# Editing a minibinder against a PadR-domain protein

The target was a PadR N-terminal domain-containing transcription regulator from Paenibacillaceae, possibly represented here by a single domain.

Target sequence: MYEIYVLGELMTGDKHGYMLQEILKNAGGPYRQISSGTLYPLLSRMVDHEWIHLRLDESGGGKRPRKIYGITDSGRKKFLDLMENPLEYNMDTEQIFHFKMVYFRYVPKKVRLACLEQYLIYLETNLKHVTDFEAEITFYKPEPEKQRLQLLRVLDHRKQMGMTNIEWIKNEMAAVNSEED

The site comprised helical residues between Tyr122 and Arg158, together with the loop segments Tyr89–Met91 and Lys141–Pro144. The 69-residue binder faced it with helices 2 and 3 and their connecting loop.

Starting binder: MSKIEKELLKMVKSNIDEDLDSDTSKAVEKFVKKFADFLNSNPFSDFEFDLFTYFFLRIVKKIVEEEKK

Here is the predicted structure of the unmutated complex.
């Protein structure tokens, strides 16, 4: 999952380890920070795979050399392969889609549209499941009524978010379609 | 069969302590599959999962009642 984000950030150039760590820790926003216990083993494995390289910058004013990470030619190929891979539909789908969207500038229009279309299908499928469950609740009217009405409000919020997300994706696909290759 | 679907069927057996005829059993299994798909369709919290499952069981009881008519 985070390999796309690491490789994508390094596509613009080498980064000091502390900068890369700060960017990666905040990848999920202020309430979903990646832990150091996850981040460092990930970077180590990516160095072992030769997708990224690590060098020491001894020109800094600190007592220890600073780590600098860079993307390799193998890493660039891996990044493009990851961007082209179809979205898997699971609990990580939204986060993976957002990672890919940040790096759309590195891939052709065809790849960007395929990703957007795959996410649209995901959103439409999820909305169908929500509306189907709402229909079951409305038909059977399970007790107790007060808690049922609260459930319907929860489902309505999910429905409105889904409809809004679908509209946004459709508009984005139209915008990308109007772009020149 | 998904792990969630298996767990839901287990809950049904625990909460419906009756032998179901073939038609009722099929109706219940169909709803269980549909609900399992719903639970997998979005990143629901543990609280939401419990809330939805609570009402799932009440709908199953209604399905059993309707099939007796």
């Amino acid at each position: 999952m985070y390999e796309i984000y690491v490789l994508g950030e390094l596509m613009t150039g080498d980064k000091h380890g502390y900068m890369l760590q700060e960017i990666l820790k905040n990848a999920g926003g202020p309430y979903r920070q990646i832990s150091s216990g996850t981040l460092y083993p990930l970077l180590s494995r990516m160095v072992d795979h030769e997708w990224i390289h690590l060098r020491l910058d001894e020109s800094g004013g600190g007592k220890r050399p600073r780590k600098i990470y860079g993307i390799t030619d193998s890493g660039r190929k891996k990044f493009l392969d990851l961007m082209e891979n179809p979205l898997e539909y699971n609990m990580d789908t939204e986060q993976i889609f957002h990672f890919k969207m940040v790096y759309f500038r590195y891939v052709p229009k065809k790849v960007r549209l395929a990703c957007l279309e795959q996410y649209l299908i995901y959103l439409e499928t999820n909305l169908k499941h929500v509306t189907d469950f709402e229909a079951e609740i409305t038909f059977y009217k399970p007790e107790p009524e007060k808690q049922r009405l609260q459930l319907l409000r929860v489902l309505d919020h999910r429905k409105q978010m889904g409809m809004t997300n679908i509209e946004w994706i459709k508009n984005e696909m139209a915008a990308v379609n109007s772009e020149e290759d | 069969m998904s792990k969630i679907e298996k767990e839901l069927l287990k809950m049904v057996k625990s909460n419906i302590d009756e032998d179901l005829d073939s038609d009722t059993s099929k109706a219940v299994e169909k709803f269980v599959k549909k609900f399992a798909d719903f639970l997998n369709s979005n990143p629901f919290s543990d609280f939401e999962f419990d809330l939805f499952t609570y009402f799932f069981l009440r709908i199953v009881k209604k399905i059993v009642e309707e099939e007796k008519k």

All structures and outcomes here were computed, and none was measured. Each design added one binder edit to the reference, meaning the best design up to that point. Residues numbered above 69 belong to the target.

## The connecting loop and its flanks

The p.Asn42Met design was predicted to bind tighter than the starting binder. Both side chains lay against target Asn126, while binder Phe38 lost contact with Leu155. A nonpolar loop residue may have been easier to bury, although the contacts gave no clear explanation. This design became the reference.

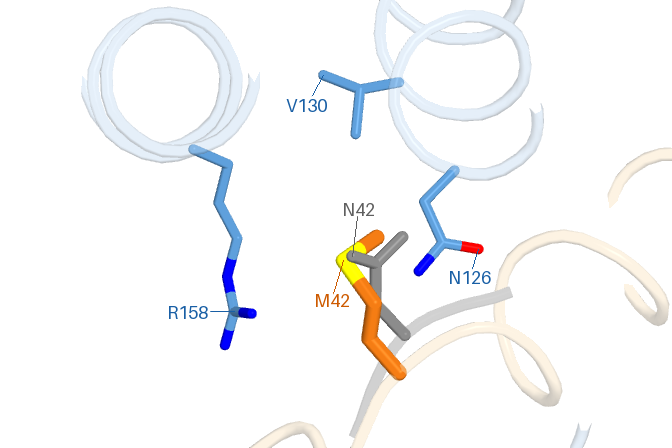
Edit p.Asn42Met near target Asn126, Val130 and Arg158, with the old side chain gray, the new one orange and target residues blue. These views use one predicted model apiece and draw its polar contacts as dashes; some don't hold up in repeat predictions, and the text doesn't count them.

The p.Glu48Lys edit greatly weakened the predicted interaction. In helix 3, Glu48 had formed a salt bridge with target Arg158, whereas lysine found no stable partner and contacts shifted along helix 2. Losing the charge pair was the likely cause, perhaps compounded by repulsion.

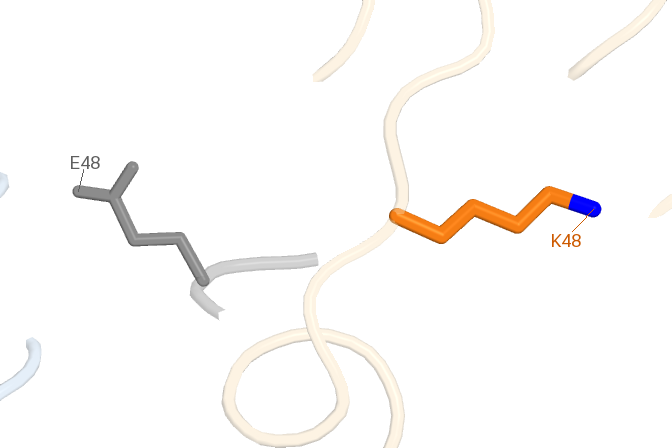
Edit p.Glu48Lys, with the old binder laid onto the new pose and no target residue close enough to draw.

With p.Ser41Trp, predicted binding strength fell. Near the end of helix 2, tryptophan kept serine's backbone hydrogen bond to target Tyr122 and its contact with His129, and also pressed against Tyr89, Tyr122 and Thr125. The added contacts did not explain the decline, though the rigid ring may have fitted awkwardly.

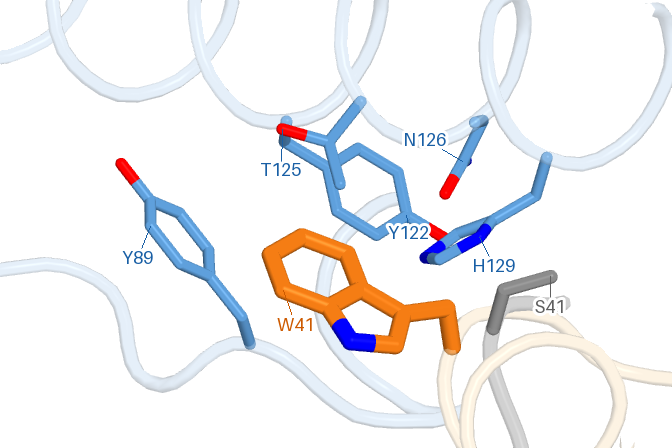
Edit p.Ser41Trp among target Tyr89, Tyr122, Thr125, Asn126 and His129.

## The C-terminal half of helix 3

The p.Arg58Gln design and the reference were predicted to bind about equally. Arginine had hydrogen-bonded to the backbone of target Glu143 and rested on Glu143 and Pro144. The shorter glutamine only grazed Pro142 and Glu143, suggesting that those contacts contributed little.

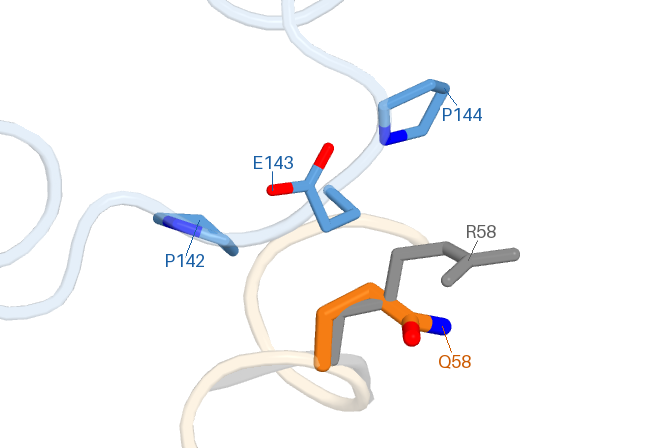
Edit p.Arg58Gln beside target Pro142, Glu143 and Pro144.

The p.Ile63Lys edit strengthened the modelled interaction. Lysine preserved isoleucine's packing on target Tyr140 and added a salt bridge to Glu136. Binder Glu66 also gained a hydrogen bond to Tyr140, while Ile59 lost contact with Pro142. Lysine probably suited this spot because its hydrocarbon stem could cover the ring while its charged tip reached the acid. This design became the reference.

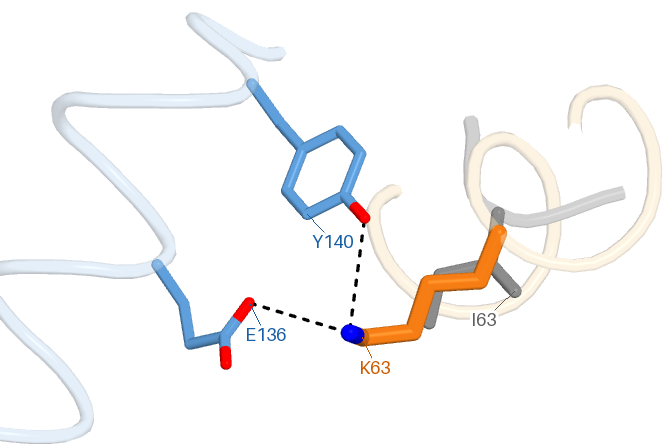
Edit p.Ile63Lys with target Glu136 and Tyr140.

## The target-facing sides of helices 2 and 3

With p.Lys34Ala, computed binding strength dropped sharply. In helix 2, Lys34 had lain against target Asp132 and formed a salt bridge with it, despite the nearby positive charge of Lys128. The alanine design could not be placed reliably on the target, which suggested that the pairing helped anchor the helix.

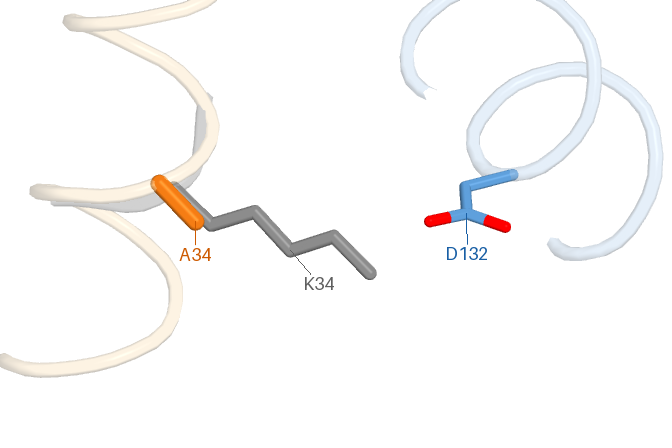
Edit p.Lys34Ala near target Asp132, with the variant laid onto the earlier design's pose.

The p.Phe55Tyr design was expected to bind about as well as the reference. In mid-helix 3, phenylalanine had nestled among target Ile137, Pro142, Pro144, Gln147, Arg148 and Leu151. Tyrosine kept most of this packing, lost Ile137 and hydrogen-bonded to the backbones of Pro144 and Arg148. The pocket apparently accepted either ring.

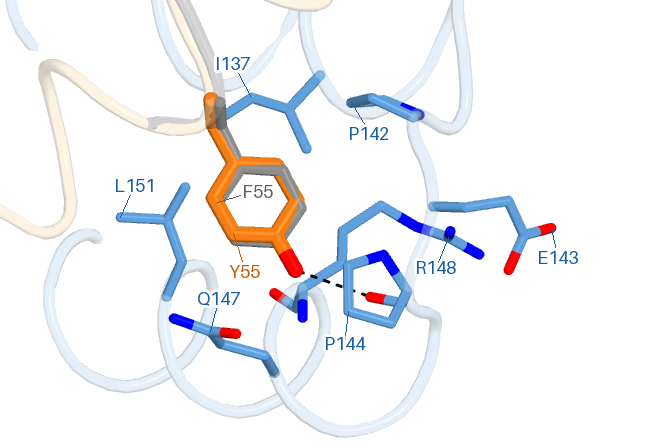
Edit p.Phe55Tyr among target Ile137, Pro142, Glu143, Pro144, Gln147, Arg148 and Leu151.

The p.Phe38Pro edit weakened the predicted interaction. Phenylalanine had covered target His129, Val130 and Phe133, but proline reached only His129, and the salt bridge from binder Lys34 to Asp132 disappeared. Reduced coverage and proline's tendency to distort helices could both have contributed.

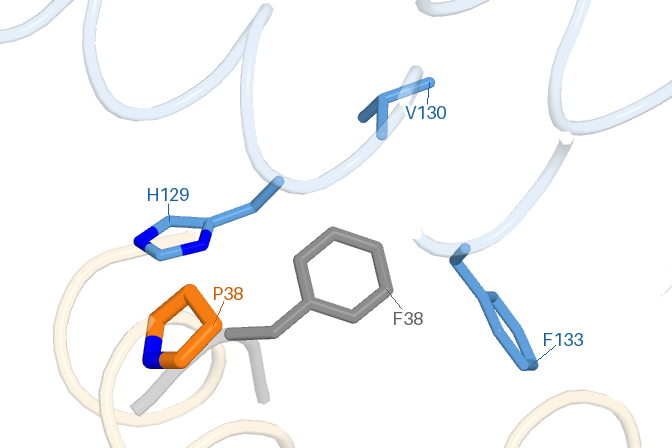
Edit p.Phe38Pro facing target His129, Val130 and Phe133.

With p.Phe55Ala, predicted binding strength shrank greatly. Alanine merely brushed target Phe133, Pro142 and Leu151, and new contacts from binder Leu51 and Tyr54 to Gln147 did not compensate. Together with the tyrosine result, this implied that the pocket needed a large side chain to fill it.

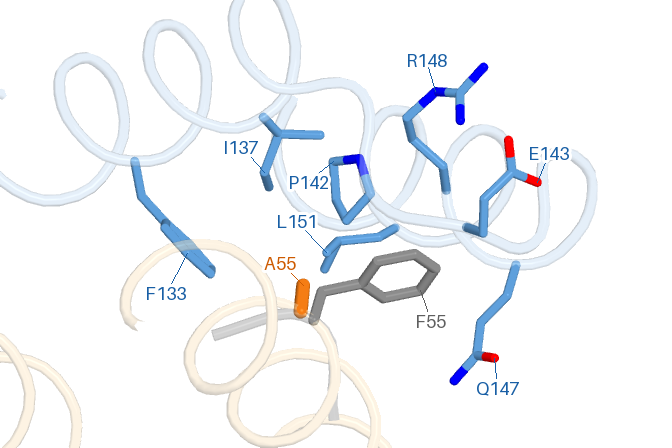
Edit p.Phe55Ala among target Phe133, Ile137, Pro142, Glu143, Gln147, Arg148 and Leu151.

## Helix 3 and the preceding loop

The p.Glu66Lys design roughly matched the reference in predicted binding. Near the end of helix 3, glutamate had packed against and hydrogen-bonded to target Tyr140, whereas lysine lay on Phe139. This peripheral position seemed to tolerate either charge.

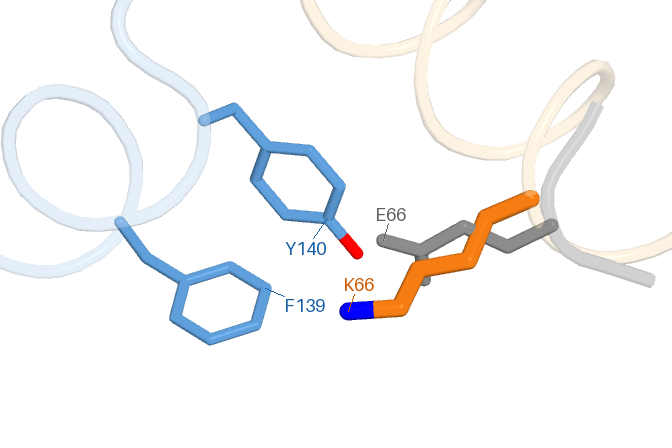
Edit p.Glu66Lys beside target Phe139 and Tyr140.

The p.Glu48Val edit severely weakened the modelled interaction. Valine could not form the salt bridge to target Arg158, and no dependable binding arrangement emerged. Because a neutral replacement also fared badly, loss of the acid accounted for both edits at position 48 better than repulsion alone.

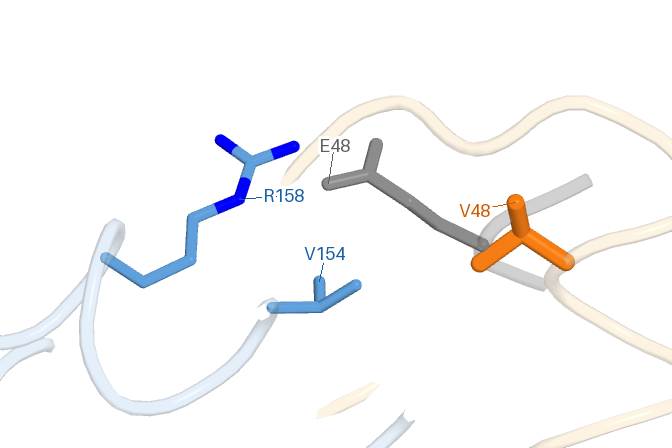
Edit p.Glu48Val near target Val154 and Arg158.

With p.Pro43Val, predicted binding strength held roughly steady. Both loop residues touched target Met91, and valine added a backbone hydrogen bond to Arg158. Proline's rigidity therefore appeared unnecessary, and the extra bond brought no evident benefit.

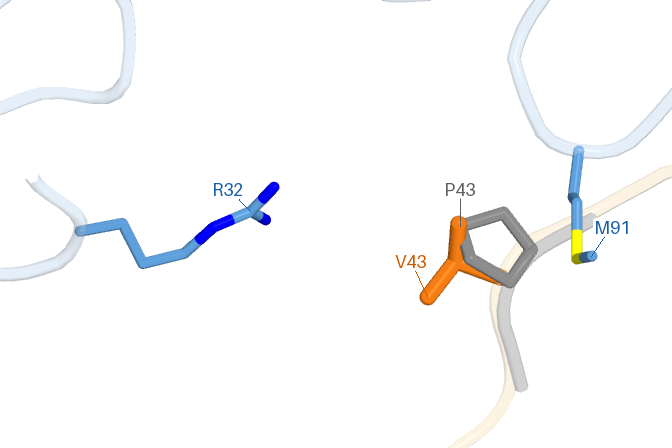
Edit p.Pro43Val near target Arg32 and Met91.

The p.Leu51Asp design was predicted to bind much as the reference did. In helix 3, leucine's packing on target Leu151 gave way to a hydrogen bond from aspartate to Gln147, and binder Phe55 lost contact with Ile137. Position 51 was probably exposed enough to accommodate a charge.

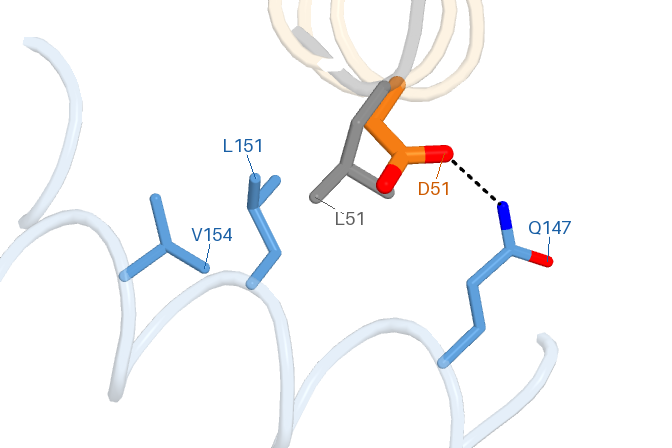
Edit p.Leu51Asp near target Gln147, Leu151 and Val154.

## Helix 2 and the interface margins

The p.Ser41Leu edit strengthened the predicted interaction. Leucine retained the backbone hydrogen bond to target Tyr122 and added packing against Tyr89, Tyr122 and Asn126. Given the tryptophan result in an earlier reference, the gain probably reflected a medium-sized nonpolar group that fitted between these residues, rather than bulk alone. This design became the reference.

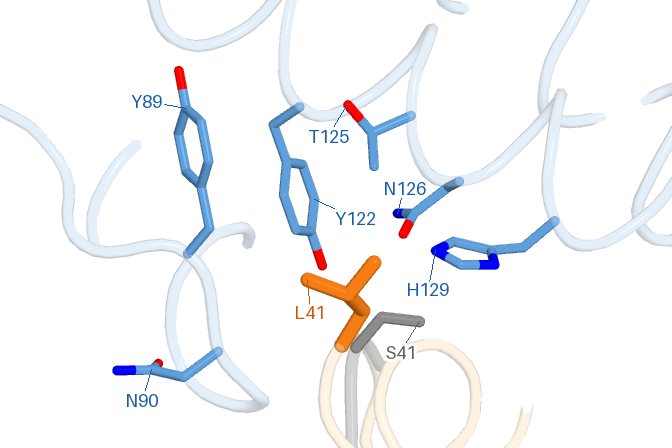
Edit p.Ser41Leu among target Tyr89, Asn90, Tyr122, Thr125, Asn126 and His129.

With p.Phe38Met, computed binding strength was largely maintained. Phenylalanine had contacted target His129 and Val130 in this reference. Methionine contacted His129 and Phe133, while binder Met42 took over Val130. Unlike proline, a long, helix-compatible nonpolar residue could apparently stand in for the ring.

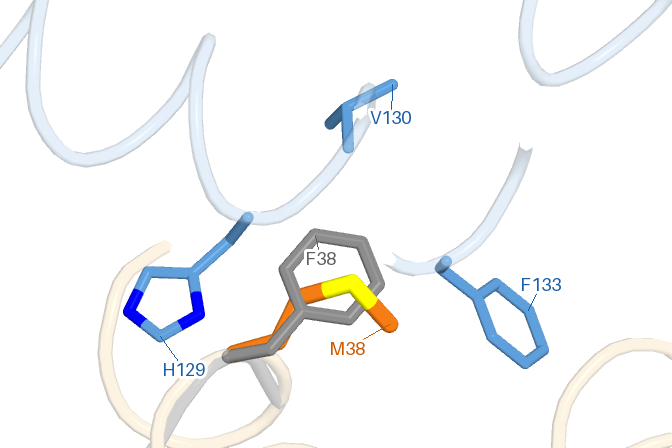
Edit p.Phe38Met facing target His129, Val130 and Phe133.

The p.Ile4Val design was predicted to bind about the same as the reference. In helix 1, isoleucine had only skimmed target Met91, and the smaller valine made no persistent contact, so little was likely to have been lost.

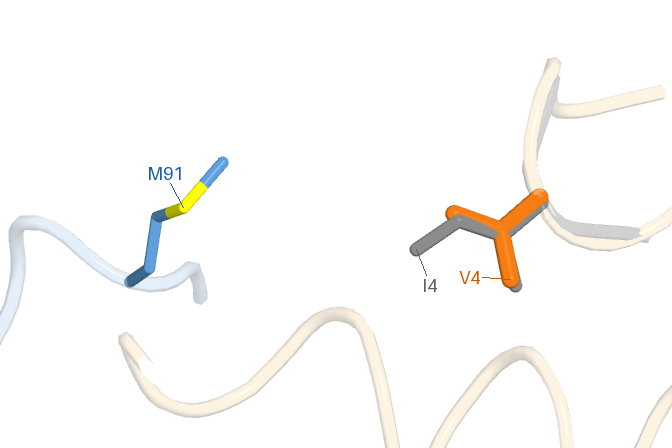
Edit p.Ile4Val near target Met91.

The p.Glu66Val edit left the modelled interaction essentially unchanged. Valine gave up the hydrogen bond to target Tyr140 and hardly reached the ring. As with lysine at this position, the bond appeared dispensable.

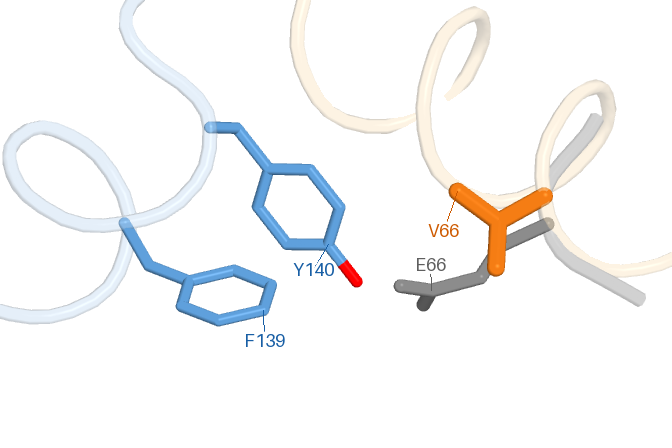
Edit p.Glu66Val beside target Phe139 and Tyr140.

With p.Phe44Tyr, predicted binding strength stayed about level. The loop's aromatic ring exchanged contact with target Arg158 for contact with Met91. Binder Phe38 and Leu41 gained packing while Lys62 lost Pro142, and these shifts may have offset one another.

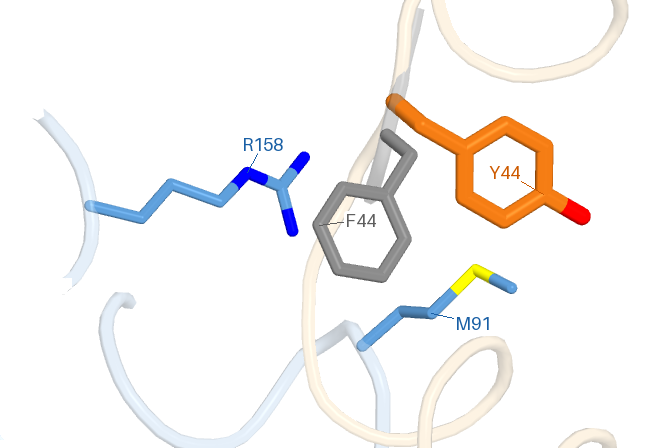
Edit p.Phe44Tyr near target Met91 and Arg158.

## The interface as a whole

The best design carried p.Asn42Met, p.Ile63Lys and p.Ser41Leu. It was predicted to bind far better than the starting binder, and its interface was modelled with confidence.

Final binder: MSKIEKELLKMVKSNIDEDLDSDTSKAVEKFVKKFADFLNLMPFSDFEFDLFTYFFLRIVKKKVEEEKK

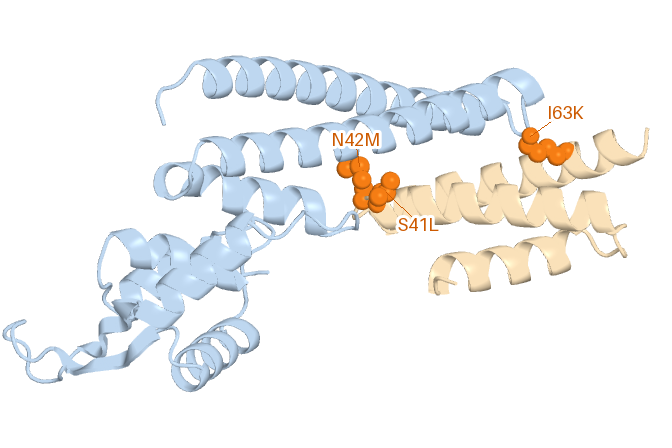
The final complex, with the target pale blue, the binder pale orange and side chains that differ from the start shown as orange spheres.

The predictions favored a nonpolar core with well-placed charges around it. The binder positions most sensitive to editing called for an acid at 48 facing target Arg158, lysine at 34 facing Asp132, and phenylalanine or tyrosine at 55 in the pocket bordered by Pro142, Arg148 and Leu151. Position 38 accepted phenylalanine or methionine over His129. Binder Phe35, Phe52 and Ile59 also packed in the core but were not tested.

Predicted gains came from leucine at 41 against target Tyr89 and Tyr122, methionine at 42 against Asn126, and lysine at 63 spanning Tyr140 and Glu136. Positions 4, 43, 44, 51, 58 and 66 tolerated the replacements tried. The predictions argued against removing the charge at 34, removing or reversing it at 48, emptying the pocket at 55, or placing proline at 38 or tryptophan at 41.